The target is a DUF2017 domain-containing protein from Microcella.

Target sequence: MRVSAASAEQAADGVLGTVRVEVEEARILASLADQLQALLADALETGTERDGALGRLLPDAYRHDPELADEWRQLSRRGLVDRKIGFARTLSTALAPIAAASAAADVALTEAEALDWVRGVGDLRLVIAERMGIIVDGDEGTFAEPGLRDVYDWLAWLQDSLVRLLEESDDARRAAEAR

Starting nanobody, numbered sequentially rather than by an antibody scheme: EVQLVESGGGVVQPGGSLRLSCAASGFTDDLTLIYWYRQAAGIERELIASIMGRDFTRYVDSVKGRFTISRDNSENTMYLQMNSLRAEDTGLYYCARVADPNLLLAAPSFLDLLYWGQGTLVTVSS

Backbone model:
Amino acid sequence: MRVSAASAEQAADGVLGTVRVEVEEARILASLADQLQALLADALETGTERDGALGRLLPDAYRHDPELADEWRQLSRRGLVDRKIGFARTLSTALAPIAAASAAADVALTEAEALDWVRGVGDLRLVIAERMGIIVDGDEGTFAEPGLRDVYDWLAWLQDSLVRLLEESDDARRAAEAR
Amino acid sequence: EVQLVESGGGVVQPGGSLRLSCAASGFTDDLTLIYWYRQAAGIERELIASIMGRDFTRYVDSVKGRFTISRDNSENTMYLQMNSLRAEDTGLYYCARVADPNLLLAAPSFLDLLYWGQGTLVTVSS
């Protein structure tokens, strides 16, 4: 997988950058995005108590407000679930055609799509960290289940690469405005 | 059915080299998440190397710089090139692959997600 900044022609069309995705990479990431959507959808039906990953994804921002009605808590949770499903769907929609293909392809991302990918990949990393028993992010932390570490580090690299594209775009925009 | 078959194990002197192979058959998709584990006598299996996708590789510190994992998609085969072998590298070497990537987020124990080969023995002795 390779992340590249948009060319001048692509940038004129609103493209932030491109991700070169191998078929195998698309299969893994699309599958993870689909599993995340299913996990989040299940939270609407069964709540968050059955899976520790749901507690990390869906913190109750209002749990310390005893006067807030349960209906408002449920609406807030639904809103957060719907947003996170949307981020994951942006990933799976872009990657499913490549996962079904026989060759690598480029995915062109707008700024909005890159932000969705950053958020969806971040959510996937939270779930994987829960599965591995990672409590504290560190340089070389100990894992209970180290086999998913490769997927976790790969997703960290992807997220970091997309964040760098977004920062470079912001820096270029600020420099142009200062002229 | 699905099979992983390791080969290339043997007896080698310290400082020598071996190349292990892992041939995959009966899988309907490409090799995607593939691992080498080793097991010394009286010790649990340890992950030593992995490859994800085309070239995303990871190694444990004890083998880093000495071992190289690679793959050949045209033959559904994975390799472990082992150089500068040491006595502590003696053990049974297993290749493993994720059985179903759609279960990666479901299972709490990663080892339960793997198809395993039978193992190939590596002995490093003078």

Every structure and every effect on binding described here is computed, not measured.

## Candidate 1: position 104

With isoleucine in place of Leu104, in the binder's CDR3 loop, predicted binding is unchanged from the start, which remains the working design. Both isomers lie against target Leu32 and keep a backbone hydrogen bond to Gln35. Isoleucine also reaches target Leu148, while packing on Glu22 and Glu24 lessens elsewhere.

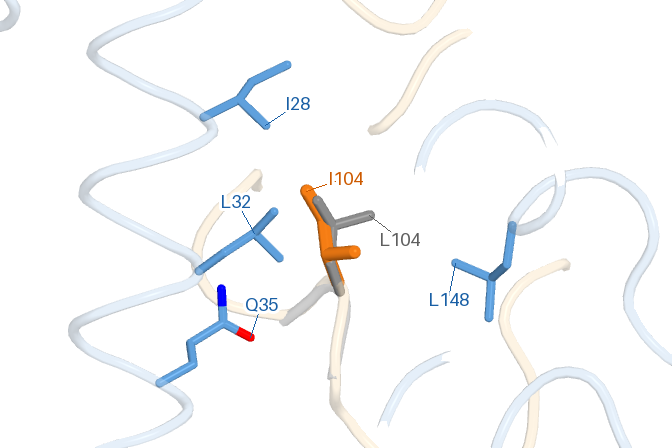
Isoleucine (orange) in place of Leu104 (gray), with target Ile28, Leu32, Gln35 and Leu148 in blue. Dashes in these pictures mark polar contacts in a single prediction; the text goes by what most predictions agree on, which may be fewer bonds.

## Candidate 2: position 58

For lysine in place of Arg58, in CDR2, computed binding strength seems level with the working design. Lysine keeps the salt bridge to target Asp153 and the contact with Asp150, but no longer lies against the like-charged Arg149. Either positive side chain appears to serve.

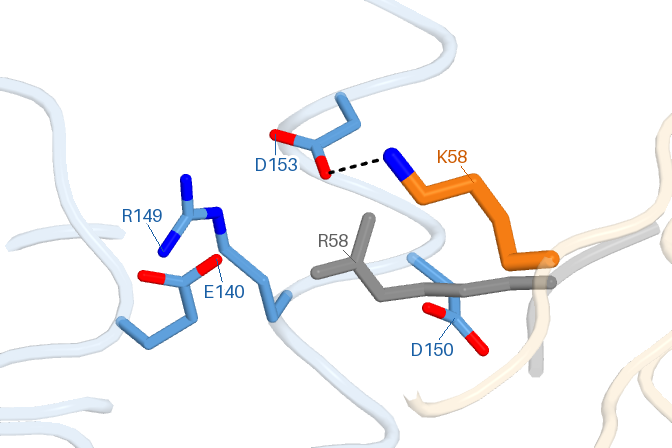
Lysine in place of Arg58, with target Arg149, Asp150 and Asp153.

## Candidate 3: position 33

If CDR1 takes isoleucine in place of Leu33, the complex is expected to form less readily. Leucine spans target Ile28 and Val151, whereas isoleucine reaches only Ile28, and binder Leu104 loses its backbone hydrogen bond to target Gln35. Both isomers are hydrophobic, so shape is the likely difference.

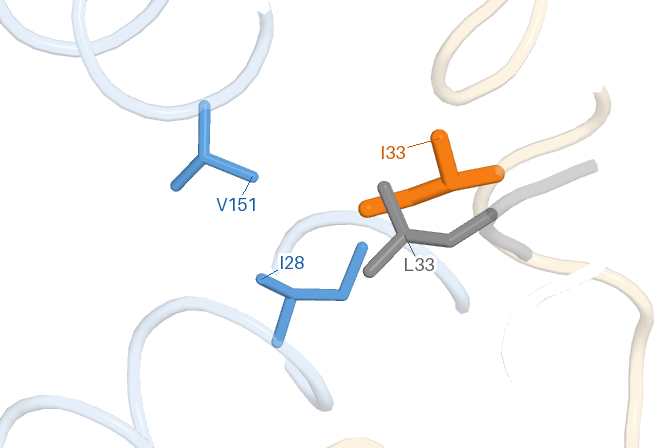
Isoleucine in place of Leu33, with target Ile28 and Val151.

## Candidate 4: position 102

The variant with aspartate in place of Asn102, in CDR3, is predicted to associate as readily as the working design. Similar in shape, aspartate preserves the hydrogen bonds to target Ser31 and Gln35. An extra backbone bond to Ser31 brings no evident benefit.

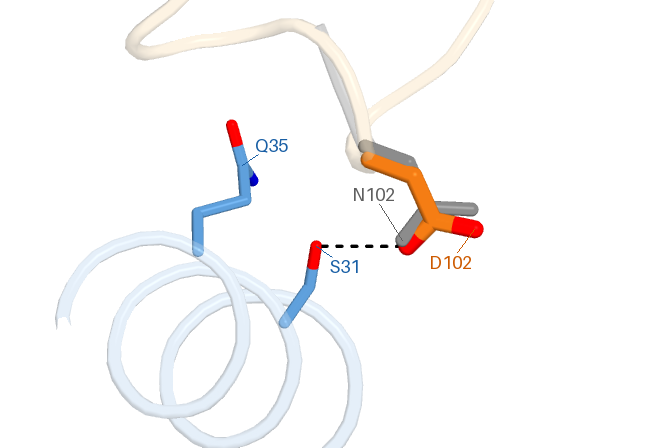
Aspartate in place of Asn102, with target Ser31 and Gln35.

## Candidate 5: position 29

Glutamate in place of Asp29, in CDR1, leaves modelled binding unchanged. Aspartate only grazes target Arg27, and glutamate makes no lasting contact, so this position probably contributes little with either acid.

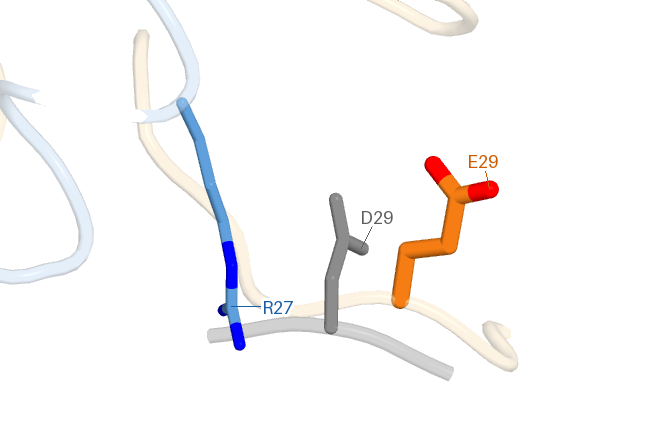
Glutamate in place of Asp29, with target Arg27.

## Candidate 6: position 101

For isoleucine in place of Pro101, in CDR3, predicted binding strength is higher than for the working design. The backbone hydrogen bonds to target Ser31 and Gln35 persist, and the new side chain settles against Arg27, Ile28 and Ser31. Covering more of this helix plausibly outweighs some packing lost by CDR1. The mutation is carried forward.

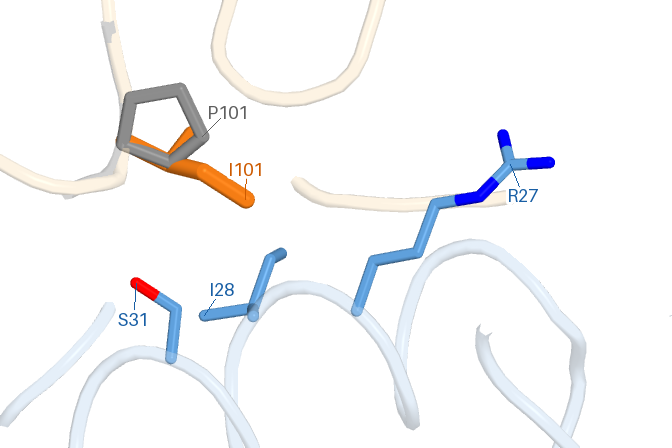
Isoleucine in place of Pro101, with target Arg27, Ile28 and Ser31.

## Candidate 7: position 105

If CDR3 takes asparagine in place of Leu105, the complex is expected to form far less readily. Leucine nestles among target Leu32, Gln35, Val127 and Ile128, with backbone hydrogen bonds to Gln35 and Arg131. Asparagine retains only the bond to Arg131, and the binder shifts on the target. A polar amide is probably a poor match for this largely hydrophobic patch.

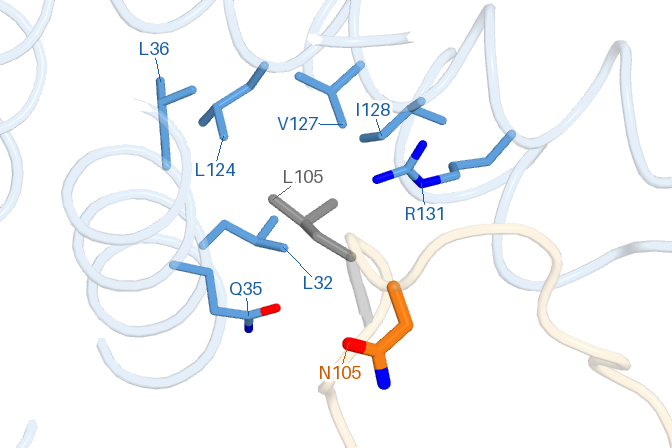
Asparagine in place of Leu105, with target Leu32, Gln35, Val127, Ile128 and Arg131.

## Candidate 8: position 52

Isoleucine in place of Met52, in CDR2, improves predicted binding and joins the working design. It gives up target Ile28 but stays against Asp150, Val151 and Trp154. Meanwhile binder Leu33 regains target Ile28, and binder Ser50 and Phe56 gain packing against target Asp150 and Trp157, respectively. The shorter, less flexible side chain may let its neighbours fit more closely.

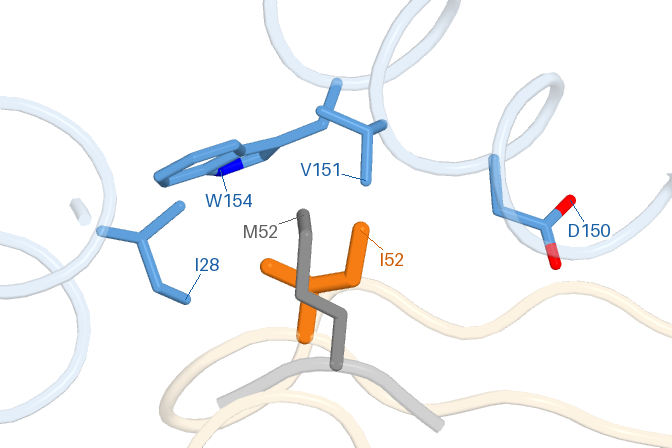
Isoleucine in place of Met52, with target Ile28, Asp150, Val151 and Trp154.

## Candidate 9: position 104

The variant with isoleucine in place of Leu104, now alongside Ile52 and Ile101, is predicted to associate more readily than the working design, and the mutation is kept. Its contacts with target Leu32 and Gln35 are unchanged and do not explain the gain. The same mutation was neutral in candidate 1, which suggests that its effect depends on the surrounding sequence.

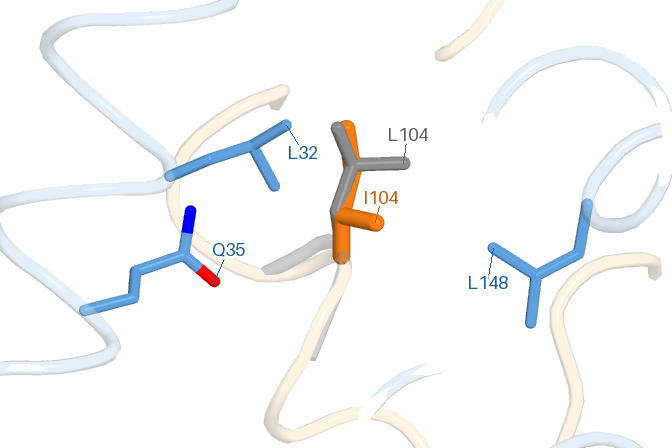
Isoleucine in place of Leu104, with target Leu32, Gln35 and Leu148.

## Candidate 10: position 50

For isoleucine in place of Ser50, in CDR2, computed binding strength is far lower than for the working design. Both residues touch target Asp150, but only serine forms a hydrogen bond with it. Pressing hydrocarbon against a carboxylate while removing its polar partner is probably costly.

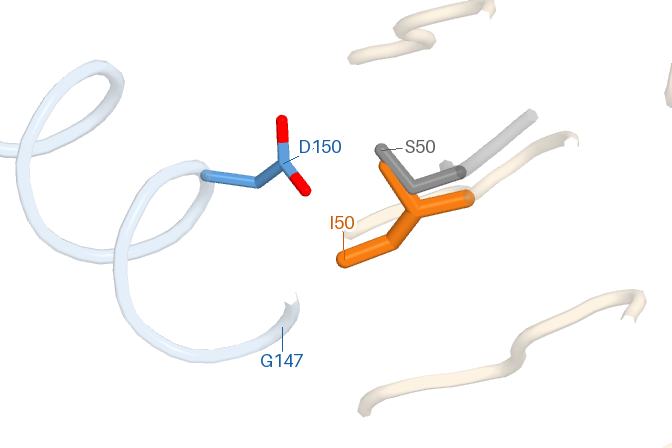
Isoleucine in place of Ser50, with target Gly147 and Asp150.

## Candidate 11: position 53

If CDR2 takes serine in place of Gly53, the complex is expected to form as readily as before. Glycine merely brushes target Glu24, Glu25 and Ile28. Serine forms a hydrogen bond with Glu25, and its neighbours reach target Met1, but they lose packing against Glu22 and Asp153. These changes may cancel, and glycine stays.

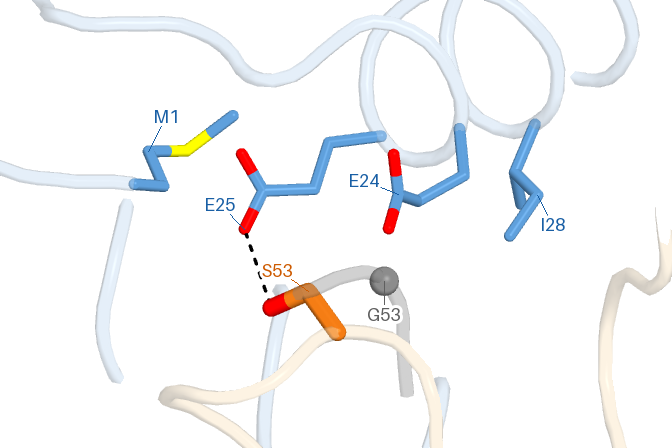
Serine in place of Gly53, with target Met1, Glu24, Glu25 and Ile28.

## Candidate 12: position 102

Aspartate in place of Asn102, this time between Ile101 and Ile104, leaves predicted binding unchanged. Both residues form hydrogen bonds with target Ser31 and Gln35, which seem indifferent to the added charge. The working design keeps asparagine.

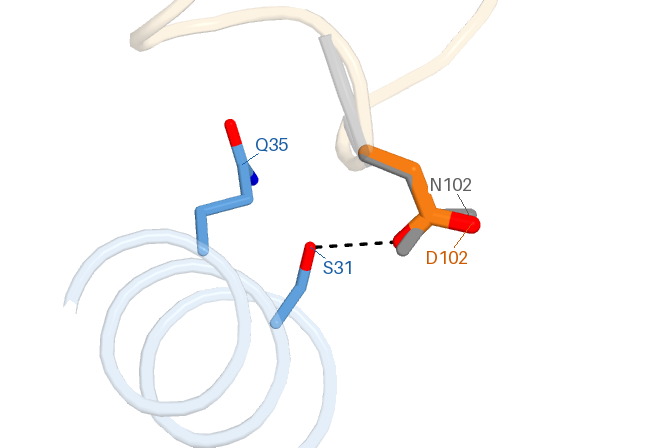
Aspartate in place of Asn102, with target Ser31 and Gln35.

## Candidate 13: position 105

The variant with aspartate in place of Leu105 is predicted to associate less readily than the working design. Leucine's contacts with target Leu32, Gln35, Val127, Ile128 and Arg131 all disappear, and aspartate finds no stable partner. Binder Ile101 and Leu103 pick up target Leu32, apparently without making up the loss. As with asparagine, the likely problem is a polar group where the target favors hydrocarbon.

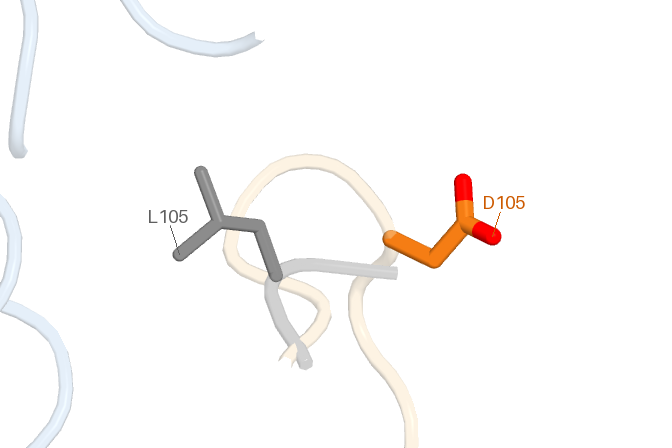
Aspartate in place of Leu105, with the previous binder overlaid on the new pose.

## Candidate 14: position 110

For arginine in place of Phe110, in CDR3, modelled binding strength is lower than for the working design. Phenylalanine rests on target Glu145, Gly147 and Leu148 and makes a backbone hydrogen bond to Glu145. Arginine holds none of these, despite a charge complementary to Glu145, and binder Tyr35 loses its hydrogen bond to the backbone of target Gly147. The aromatic ring probably anchors this part of the interface.

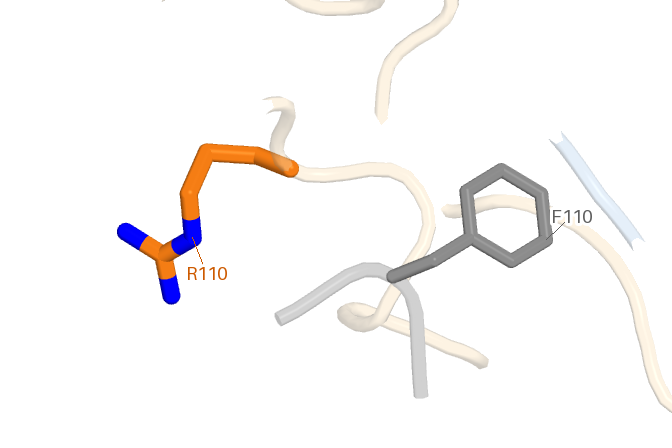
Arginine in place of Phe110, with the previous binder overlaid on the new pose.

## Candidate 15: position 32

If CDR1 takes serine in place of Thr32, the complex is expected to form as readily as with the working design. Both residues sit against target Glu24 and Ile28, so threonine's methyl group seems dispensable. The mutation is not adopted.

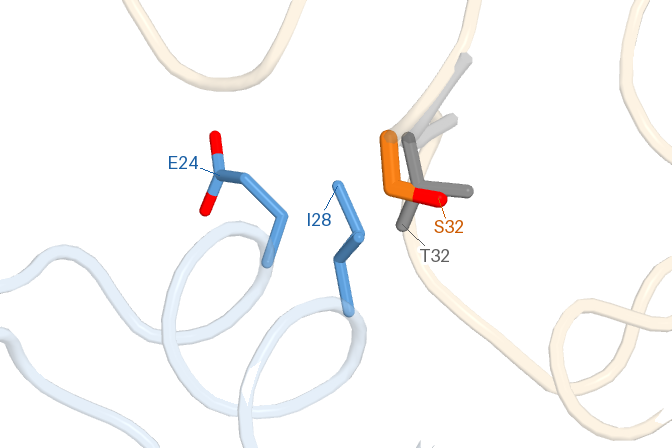
Serine in place of Thr32, with target Glu24 and Ile28.

## What the predictions favor

The best design overall is candidate 9, with isoleucine in place of Met52, Pro101 and Leu104. Its predicted binding is far better than that of the start, and its interface is modelled with confidence.

Final sequence: EVQLVESGGGVVQPGGSLRLSCAASGFTDDLTLIYWYRQAAGIERELIASIIGRDFTRYVDSVKGRFTISRDNSENTMYLQMNSLRAEDTGLYYCARVADINLILAAPSFLDLLYWGQGTLVTVSS

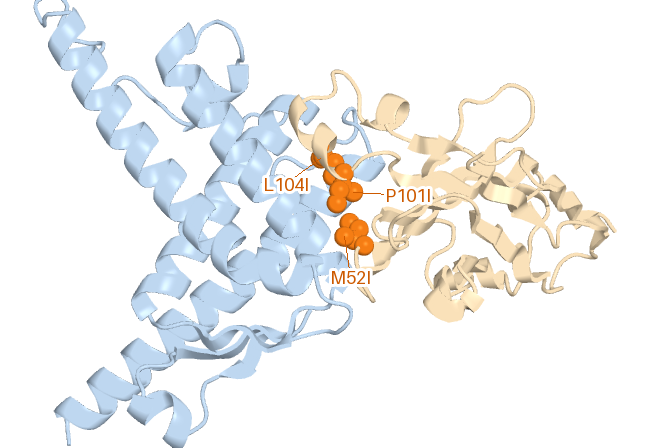
The final complex, with the target pale blue, the binder pale orange and the side chains that differ from the start as orange spheres.

The predictions favor hydrophobic side chains across this mostly helical site. In CDR3, Leu105 covers target Leu32, Val127 and Ile128, and Phe110 covers Gly147 and Leu148. Binder Ile101 lies along target Arg27 and Ser31, while binder Ile104 meets Leu32. Shape appears to matter around target Val151, where the binder does better with leucine at 33 and isoleucine at 52.

The target's acidic residues are best met with polar partners: a small hydrogen bond donor at binder position 50 for Asp150, and either arginine or lysine at 58 for Asp153. Binder positions 29, 32, 53 and 102 tolerate the modest changes tried. The changes to avoid are a polar or charged residue at 105, arginine in place of the ring at 110, isoleucine at 33, and a bulky hydrophobic side chain at 50.